A methionine, long, flexible and sulfur-bearing, stood at the very start of the target chain, beside a set of largely hydrophobic strand residues. The target was a cyanophage baseplate Pam3 plug gp18 domain-containing protein from Alcaligenaceae, and the starting design was a helical minibinder of 79 residues.

Target sequence: MIEITLKAGSANAHQRFTQRLGDNLLEFRVNYLAYQEVPLWVLDIYRDGAPVALGLGLNSGAVMTEGYNLPDDIGRLIFVGAEATLDNLGKDNHLVWLPA

Starting binder sequence: QSKREELKELIKELIKDIEEEDDIEEIKRIFAIYYLIIMAEDPESKISKQFKEIYDKYKDSPEKVKKFLKELKELVENN

Folding the sequences together gives this model.
């Protein structure tokens, strides 16, 4: 597995980084949507400027295990641990990649 | 795939990740993360309950890695 490092807090409410997952170099865009009825962190994933997965909610609780099955045998993303808040992202919870 | 097969694959991946790791604190972290994943997937299944018993026994003793790897391998073989 690979844990994808996420940063918490208002200073990181819009974060963008690249992460190699197997043979794929992926761009992650992670945004905290404060002005929605239920504020949440949202993940968008790109490869070579093309979308791989968009609008993935980093939902709270024990389960995101139906997972985000990424296309092209990239693998699966799993978010586990405590409910994601503005201030606890990547501290009390884990975004994890498992290979295909 | 059935949830049973998914849980077995998760435990196999855990075994592989721990076998490739030399740092005891990293082994403890890896074990804890897979525990969260497996309990999120299907906490009430027989395989998940047996996994939880192994986790509870060794979660604070990561230096006993050879012992809990053996028990994890047996868990996969018996399910």
């Amino acid at each position: 597995m690979i844990e994808i490092t996420l940063k918490a807090g208002s200073a990181n409410a819009h974060q963008r980084f690249t992460q190699r997952l197997g043979d794929n170099l992926l761009e992650f865009r992670v945004n905290y949507l404060a002005y929605q009825e239920v504020p949440l962190w949202v993940l968008d994933i790109y490869r070579d400027g093309a979308p791989v997965a968009l609008g993935l909610g980093l939902n709270s609780g024990a389960v995101m295990t139906e997972g985000y099955n990424l296309p092209d045998d990239i693998g699966r993303l799993i978010f586990v641990g405590a409910e994601a808040t503005l201030d606890n992202l990547g501290k009390d919870n884990h975004l994890v990649w498992l290979p295909a | 795939q059935s949830k049973r097969e998914e849980l077995k694959e998760l435990i196999k991946e855990l075994i592989k990740d721990i076998e490739e790791e030399d740092d005891i604190e990293e082994i403890k972290r890896i074990f804890a993360i897979y525990y969260l994943i497996i309990m999120a997937e299907d906490p009430e299944s027989k395989i998940s309950k047996q996994f939880k018993e192994i986790y509870d026994k060794y979660k604070d003793s990561p230096e006993k890695v050879k012992k809990f790897l053996k028990e994890l391998k047996e868990l996969v073989e018996n399910n």

Nothing here was measured: every structure and every effect on binding was computed.

## Trial 1: Position 44

The first mutation changed binder glutamate 44 to asparagine, at a loop position with no stable contact with the target. Predicted binding was unchanged. The asparagine found no partner either, and the starting design remained the running best.

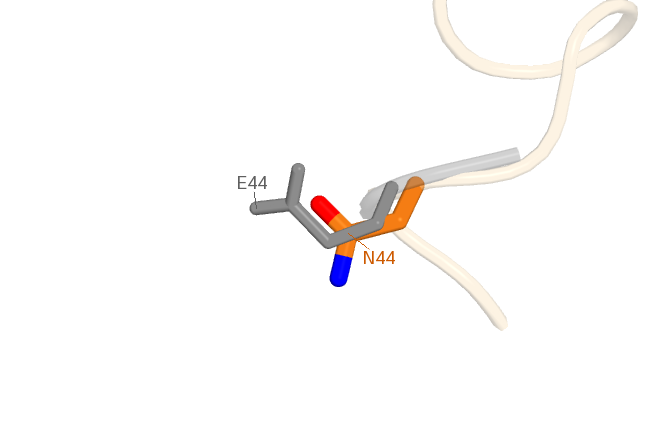
Glutamate 44 to asparagine, with the old side chain gray and the new one orange; target residues are blue in close-ups, though none is near enough to appear here. Throughout, dashed lines are the polar contacts of just the one model drawn; a bond that most other predictions lack is treated as absent in the text.

## Trial 2: Position 24

Next came isoleucine 24 to leucine, at a helix 2 position that did not engage the target. Predicted affinity held level. Leucine also stayed out of the interface, and this exchange of isomers was not kept.

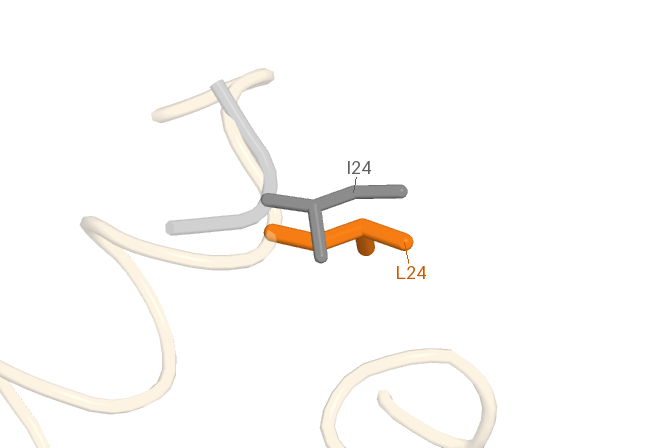
Isoleucine 24 to leucine, with no target residue close enough to draw.

## Trial 3: Positions 29 and 36

Two helix 2 mutations came together, arginine 29 to threonine and leucine 36 to tryptophan. The arginine had formed a salt bridge with target Glu3, and the leucine had rested against target Val80.

The variant was predicted to bind far more weakly and could not be placed reliably on the target. Threonine cannot make that salt bridge, and tryptophan may have been too bulky, but the two effects could not be separated.

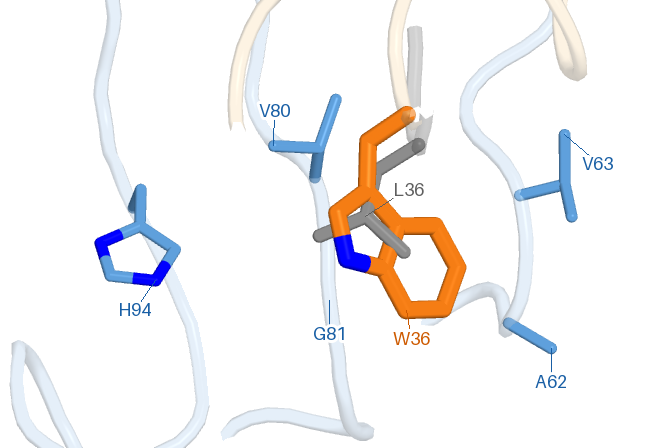
Leucine 36 to tryptophan, with target Val63, Val80, Gly81 and His94.

## Trial 4: Positions 25 and 68

Glutamate 25 to alanine in helix 2 was paired with phenylalanine 68 to isoleucine in helix 4. Neither original residue touched the target consistently. Predicted binding stayed about the same. The replacements made no lasting contacts either, and the starting design was retained.

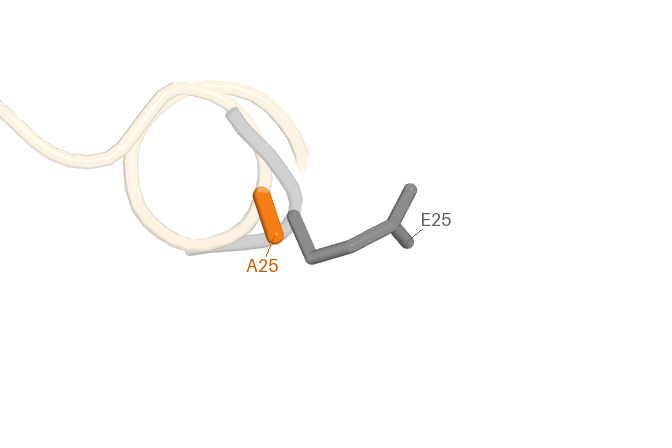
Glutamate 25 to alanine, with no target residue within drawing range.

## Trial 5: Position 41

Changing glutamate 41 to alanine removed a helix 2 side chain that lay against target Thr65 and hydrogen-bonded to it. Predicted affinity hardly moved. Alanine only grazed Thr65, so the hydrogen bond was probably worth little, as is common when water can satisfy both partners. The mutation was not kept.

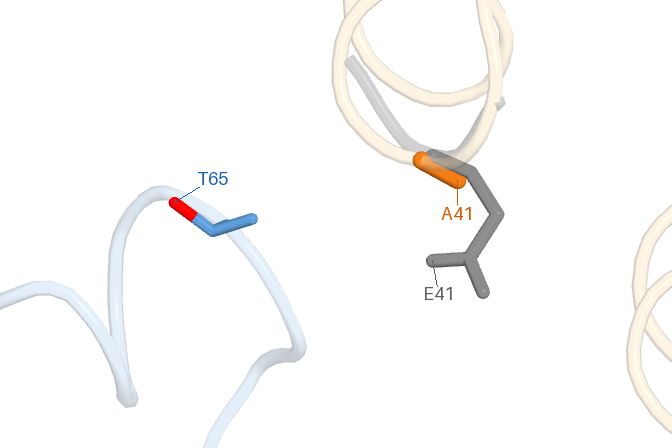
Glutamate 41 to alanine, beside target Thr65.

## Trial 6: Position 34

The mutation of tyrosine 34 to leucine replaced a helix 2 ring that sat against target Met1 and Leu98. Predicted affinity fell sharply. No dependable bound arrangement emerged, so I can only infer that the shorter, branched leucine failed to span the surface that the ring had covered.

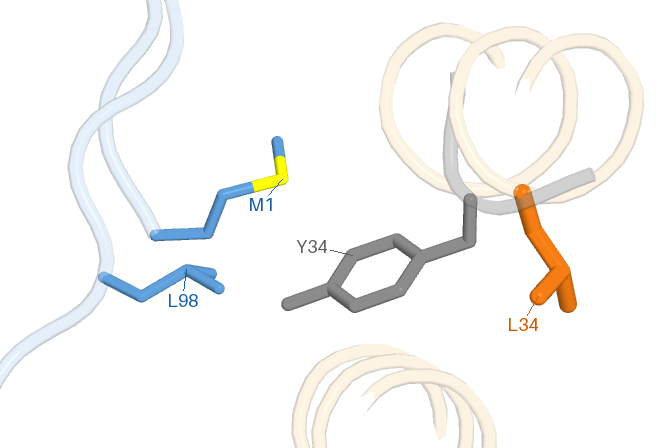
Tyrosine 34 to leucine, with target Met1 and Leu98.

## Trial 7: Position 41 again

This trial changed glutamate 41 to leucine, making the hydrogen-bond partner of target Thr65 hydrophobic. Predicted binding was essentially unchanged. Leucine just brushed target Val63, while binder Glu6 gained a salt bridge with target Arg76. Position 41 appeared tolerant, and the running best stayed as it was.

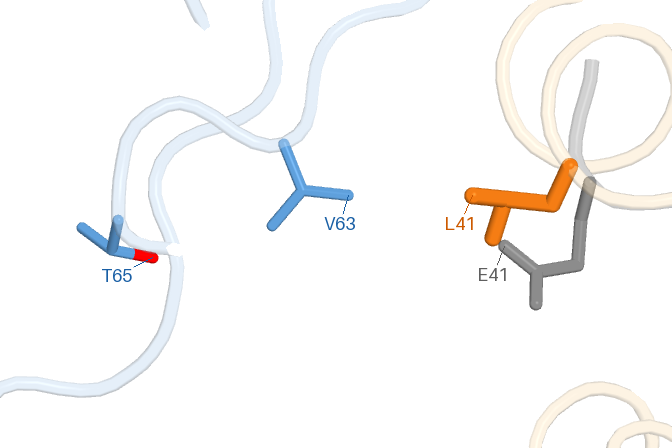
Glutamate 41 to leucine, with target Val63 and Thr65.

## Trial 8: Position 37

Changing isoleucine 37 to valine trimmed one carbon from a helix 2 side chain nestled against target Ile78 and Val80. The variant was predicted to bind about as tightly as the running best and was not kept.

The binder shifted, however, bringing the valine onto target Met1, Val96 and Leu98. Binder Asp17 lost its hydrogen bond to the Met1 backbone, and binder Ile30 and Tyr34 came away from Met1 and Leu98, respectively. In exchange, binder Glu13 bonded to that backbone, and binder Glu6 and Glu41 formed salt bridges with target Arg76. Gains and losses presumably cancelled.

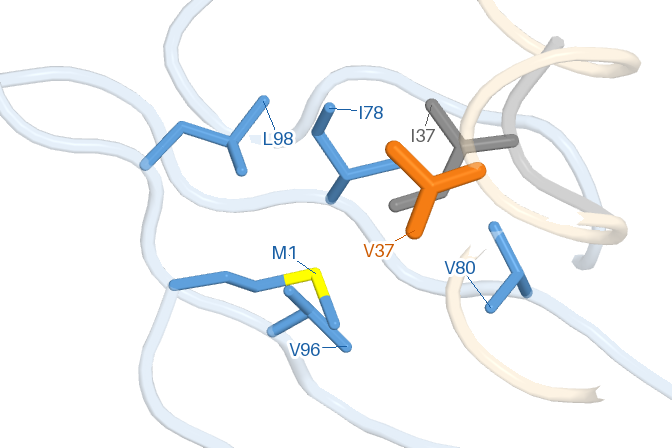
Isoleucine 37 to valine, with target Met1, Ile78, Val80, Val96 and Leu98.

## Trial 9: Position 17

In helix 1, aspartate 17 to isoleucine replaced a carboxylate that hydrogen-bonded to the backbone of target Met1. Predicted binding was weaker. Isoleucine made no stable contact, and binder Tyr34 left target Leu98, although binder Glu41 gained a salt bridge with target Arg76. The hydrogen bond, which a hydrocarbon side chain cannot make, probably helped to seat the binder.

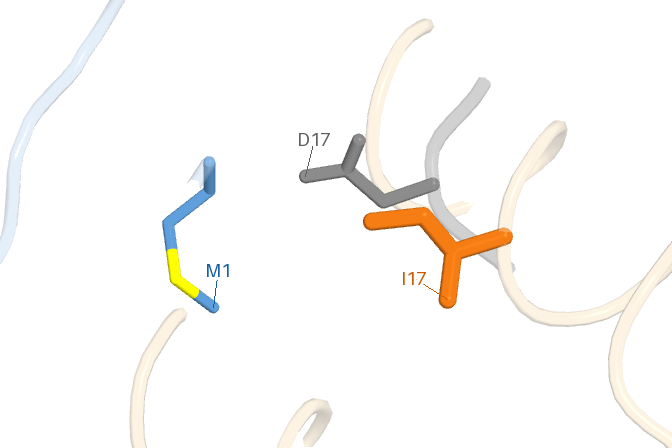
Aspartate 17 to isoleucine, beside target Met1.

## Trial 10: Positions 10 and 18

Helix 1 received leucine 10 to tyrosine and isoleucine 18 to phenylalanine. The leucine had only skimmed target Arg76 and Leu98, and the isoleucine had no regular partner on the target. Predicted binding was improved, and this double mutant became the running best.

Tyr10 hydrogen-bonded to target Arg76 and lay against target Ile78 and Leu98, while binder Glu6 formed a salt bridge with Arg76. Tyrosine plausibly suited this spot by offering a ring to the hydrophobic residues and a hydroxyl to the arginine. Phe18 made no steady contact, but it could have acted through the binder's own packing, and neither mutation was tried alone.

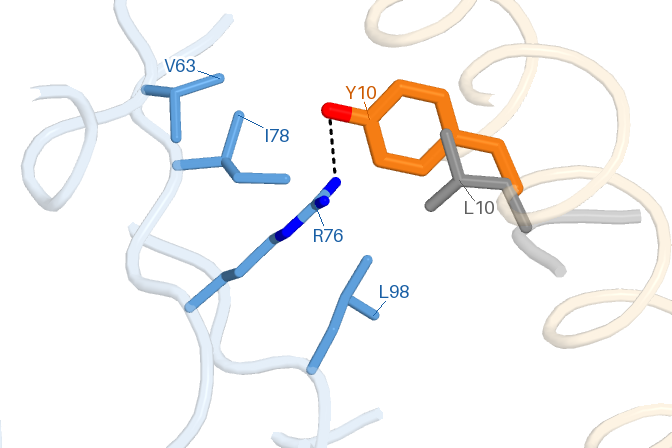
Leucine 10 to tyrosine, with target Val63, Arg76, Ile78 and Leu98.

## Trial 11: Positions 34 and 36

On that new background, tyrosine 34 to alanine was combined with leucine 36 to phenylalanine. The tyrosine had covered target Met1 and Leu98, and the leucine had met target Val80. Predicted binding was greatly reduced, and the binder's placement became uncertain. Loss of the tyrosine ring could account for this, given trial 6, though the larger residue at 36 may have contributed.

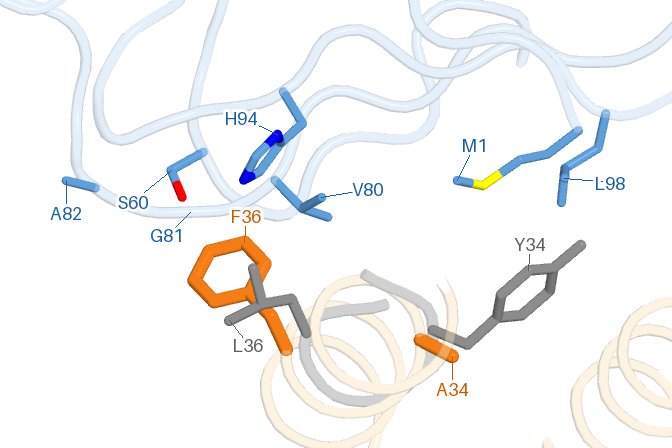
Leucine 36 to phenylalanine and tyrosine 34 to alanine, laid onto the earlier design's pose, with target Met1, Val80, His94 and Leu98.

## Trial 12: Position 10

Changing tyrosine 10 to lysine replaced the residue that bonded to target Arg76 and leaned on target Ile78 and Leu98. Predicted affinity fell. Lysine kept the Leu98 contact and hydrogen-bonded to the backbone of target Glu66, but it lost Ile78 and put a positive charge near Arg76. Repulsion and poorer packing probably outweighed the new bond.

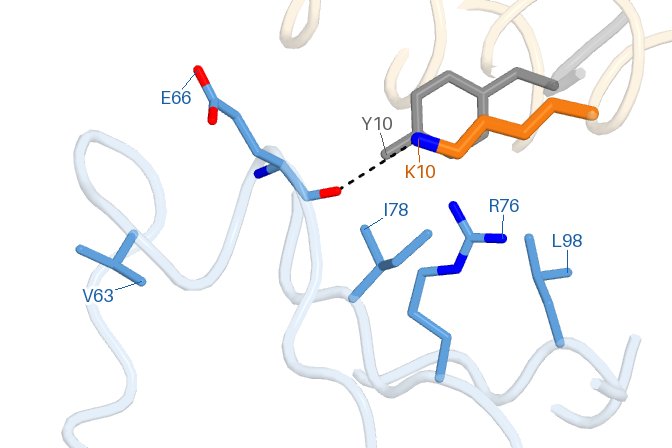
Tyrosine 10 to lysine, with target Glu66, Arg76, Ile78 and Leu98.

## Trial 13: Positions 17 and 36

Aspartate 17 to valine and leucine 36 to histidine altered the partners of the target's Met1 backbone and Val80, respectively. Predicted binding was much weaker, with no trustworthy model of the complex. Valine's side chain cannot hydrogen-bond, and histidine is rather polar for a hydrophobic contact, so either or both could have been responsible.

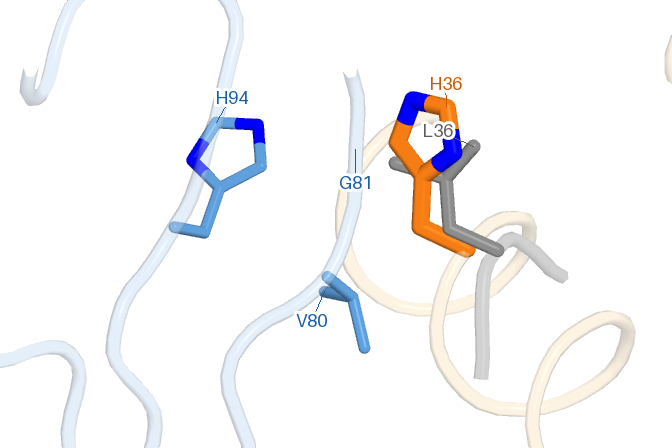
Leucine 36 to histidine, with target Val80, Gly81 and His94.

## Trial 14: Position 17 again

The single mutation of aspartate 17 to alanine removed the carboxylate bonded to the backbone of target Met1. Predicted affinity fell steeply. Alanine did not engage the target, and binder Tyr34 again lost target Leu98. That same knock-on loss with both alanine and isoleucine suggested that Asp17 helped hold the neighbouring hydrophobic contacts in register.

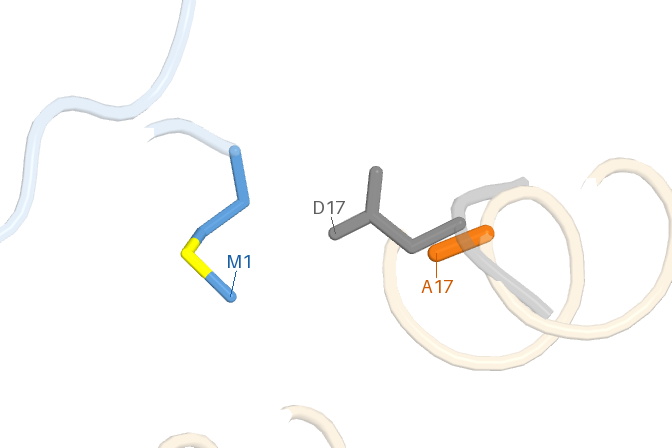
Aspartate 17 to alanine, beside target Met1.

## Trial 15: Positions 6 and 34

Glutamate 6 to lysine in helix 1 accompanied tyrosine 34 to arginine. The glutamate had formed a salt bridge with target Arg76, and the tyrosine had spanned target Met1 and Leu98. This variant was predicted to bind much more weakly.

Lys6 made only glancing contact with target Thr65, Arg34 kept Met1 but not Leu98, and binder Asp17 lost its hydrogen bond to the Met1 backbone. Both the charge reversal and the missing ring were plausible causes, and their shares remained unknown.

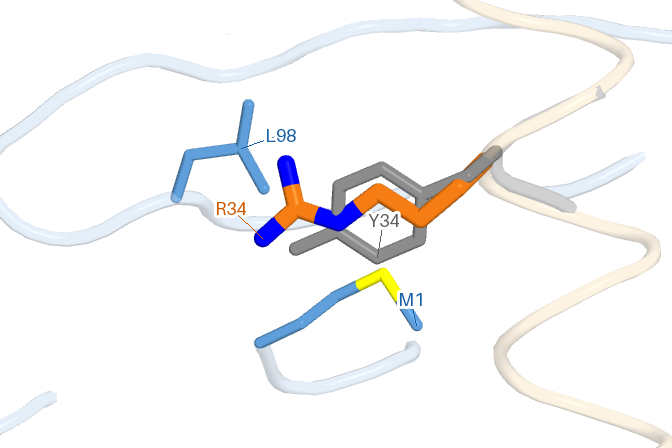
Tyrosine 34 to arginine, with target Met1 and Leu98.

## Trial 16: Position 13

Changing glutamate 13 to glutamine neutralized a helix 1 residue that scarcely reached target Pro99. The variant was predicted to bind more tightly and became the running best. Gln13 settled against Pro99, and binder Ile33 gained contact with target Val96. An amide costs less to take out of water than a carboxylate, which may have eased its approach to the nonpolar proline ring.

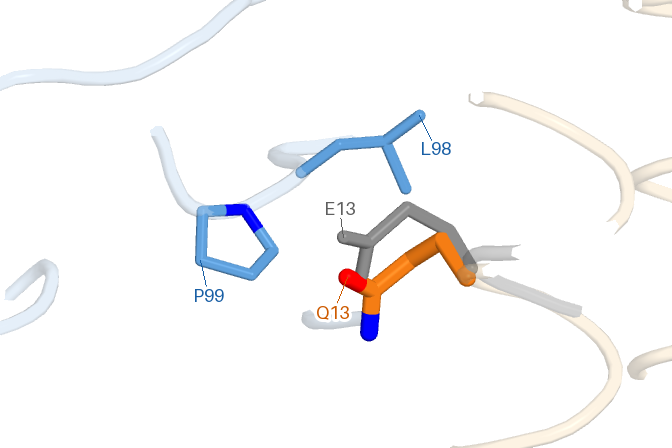
Glutamate 13 to glutamine, with target Leu98 and Pro99.

## What the predictions favored

The best design overall carried leucine 10 to tyrosine, glutamate 13 to glutamine and isoleucine 18 to phenylalanine. Its predicted binding was far stronger than that of the starting design, and its interface was modelled with confidence.

Final binder sequence: QSKREELKEYIKQLIKDFEEEDDIEEIKRIFAIYYLIIMAEDPESKISKQFKEIYDKYKDSPEKVKKFLKELKELVENN

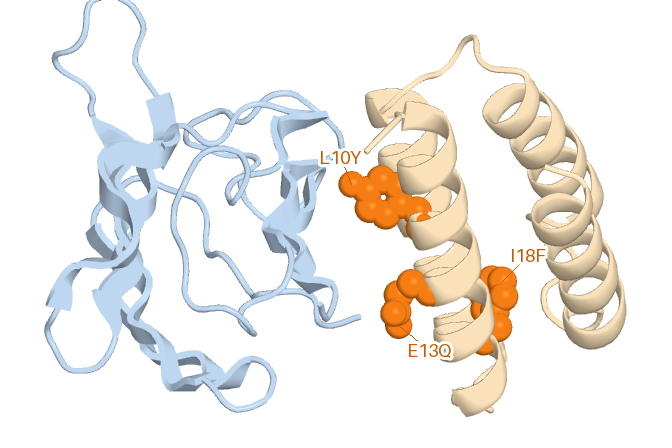
The whole final complex, with the target pale blue, the binder pale orange and the side chains that differ from the start as orange spheres.

The predictions favored a binder that surrounded target Met1, with a hydrogen-bonding aspartate at 17 for its backbone, hydrophobic Ile30 and Ile33 alongside, and an aromatic Tyr34 reaching across to target Leu98. Aliphatic residues at binder positions 36 and 37 covered the target's Ile78 and Val80 patch. Target Arg76 was well served by a tyrosine at 10 and a glutamate at 6, target Pro99 by a neutral glutamine at 13, and target Glu3 by an arginine at 29, although positions 6 and 29 were never changed alone.

The predictions argued against replacing binder Asp17 with a nonpolar residue, giving up the Tyr34 ring, or placing positive charge near target Arg76. Rings at binder position 36 also warranted caution, though each came with a second mutation that could explain the loss. The mutations tried at 24, 25, 41, 44 and 68 made little difference to predicted binding.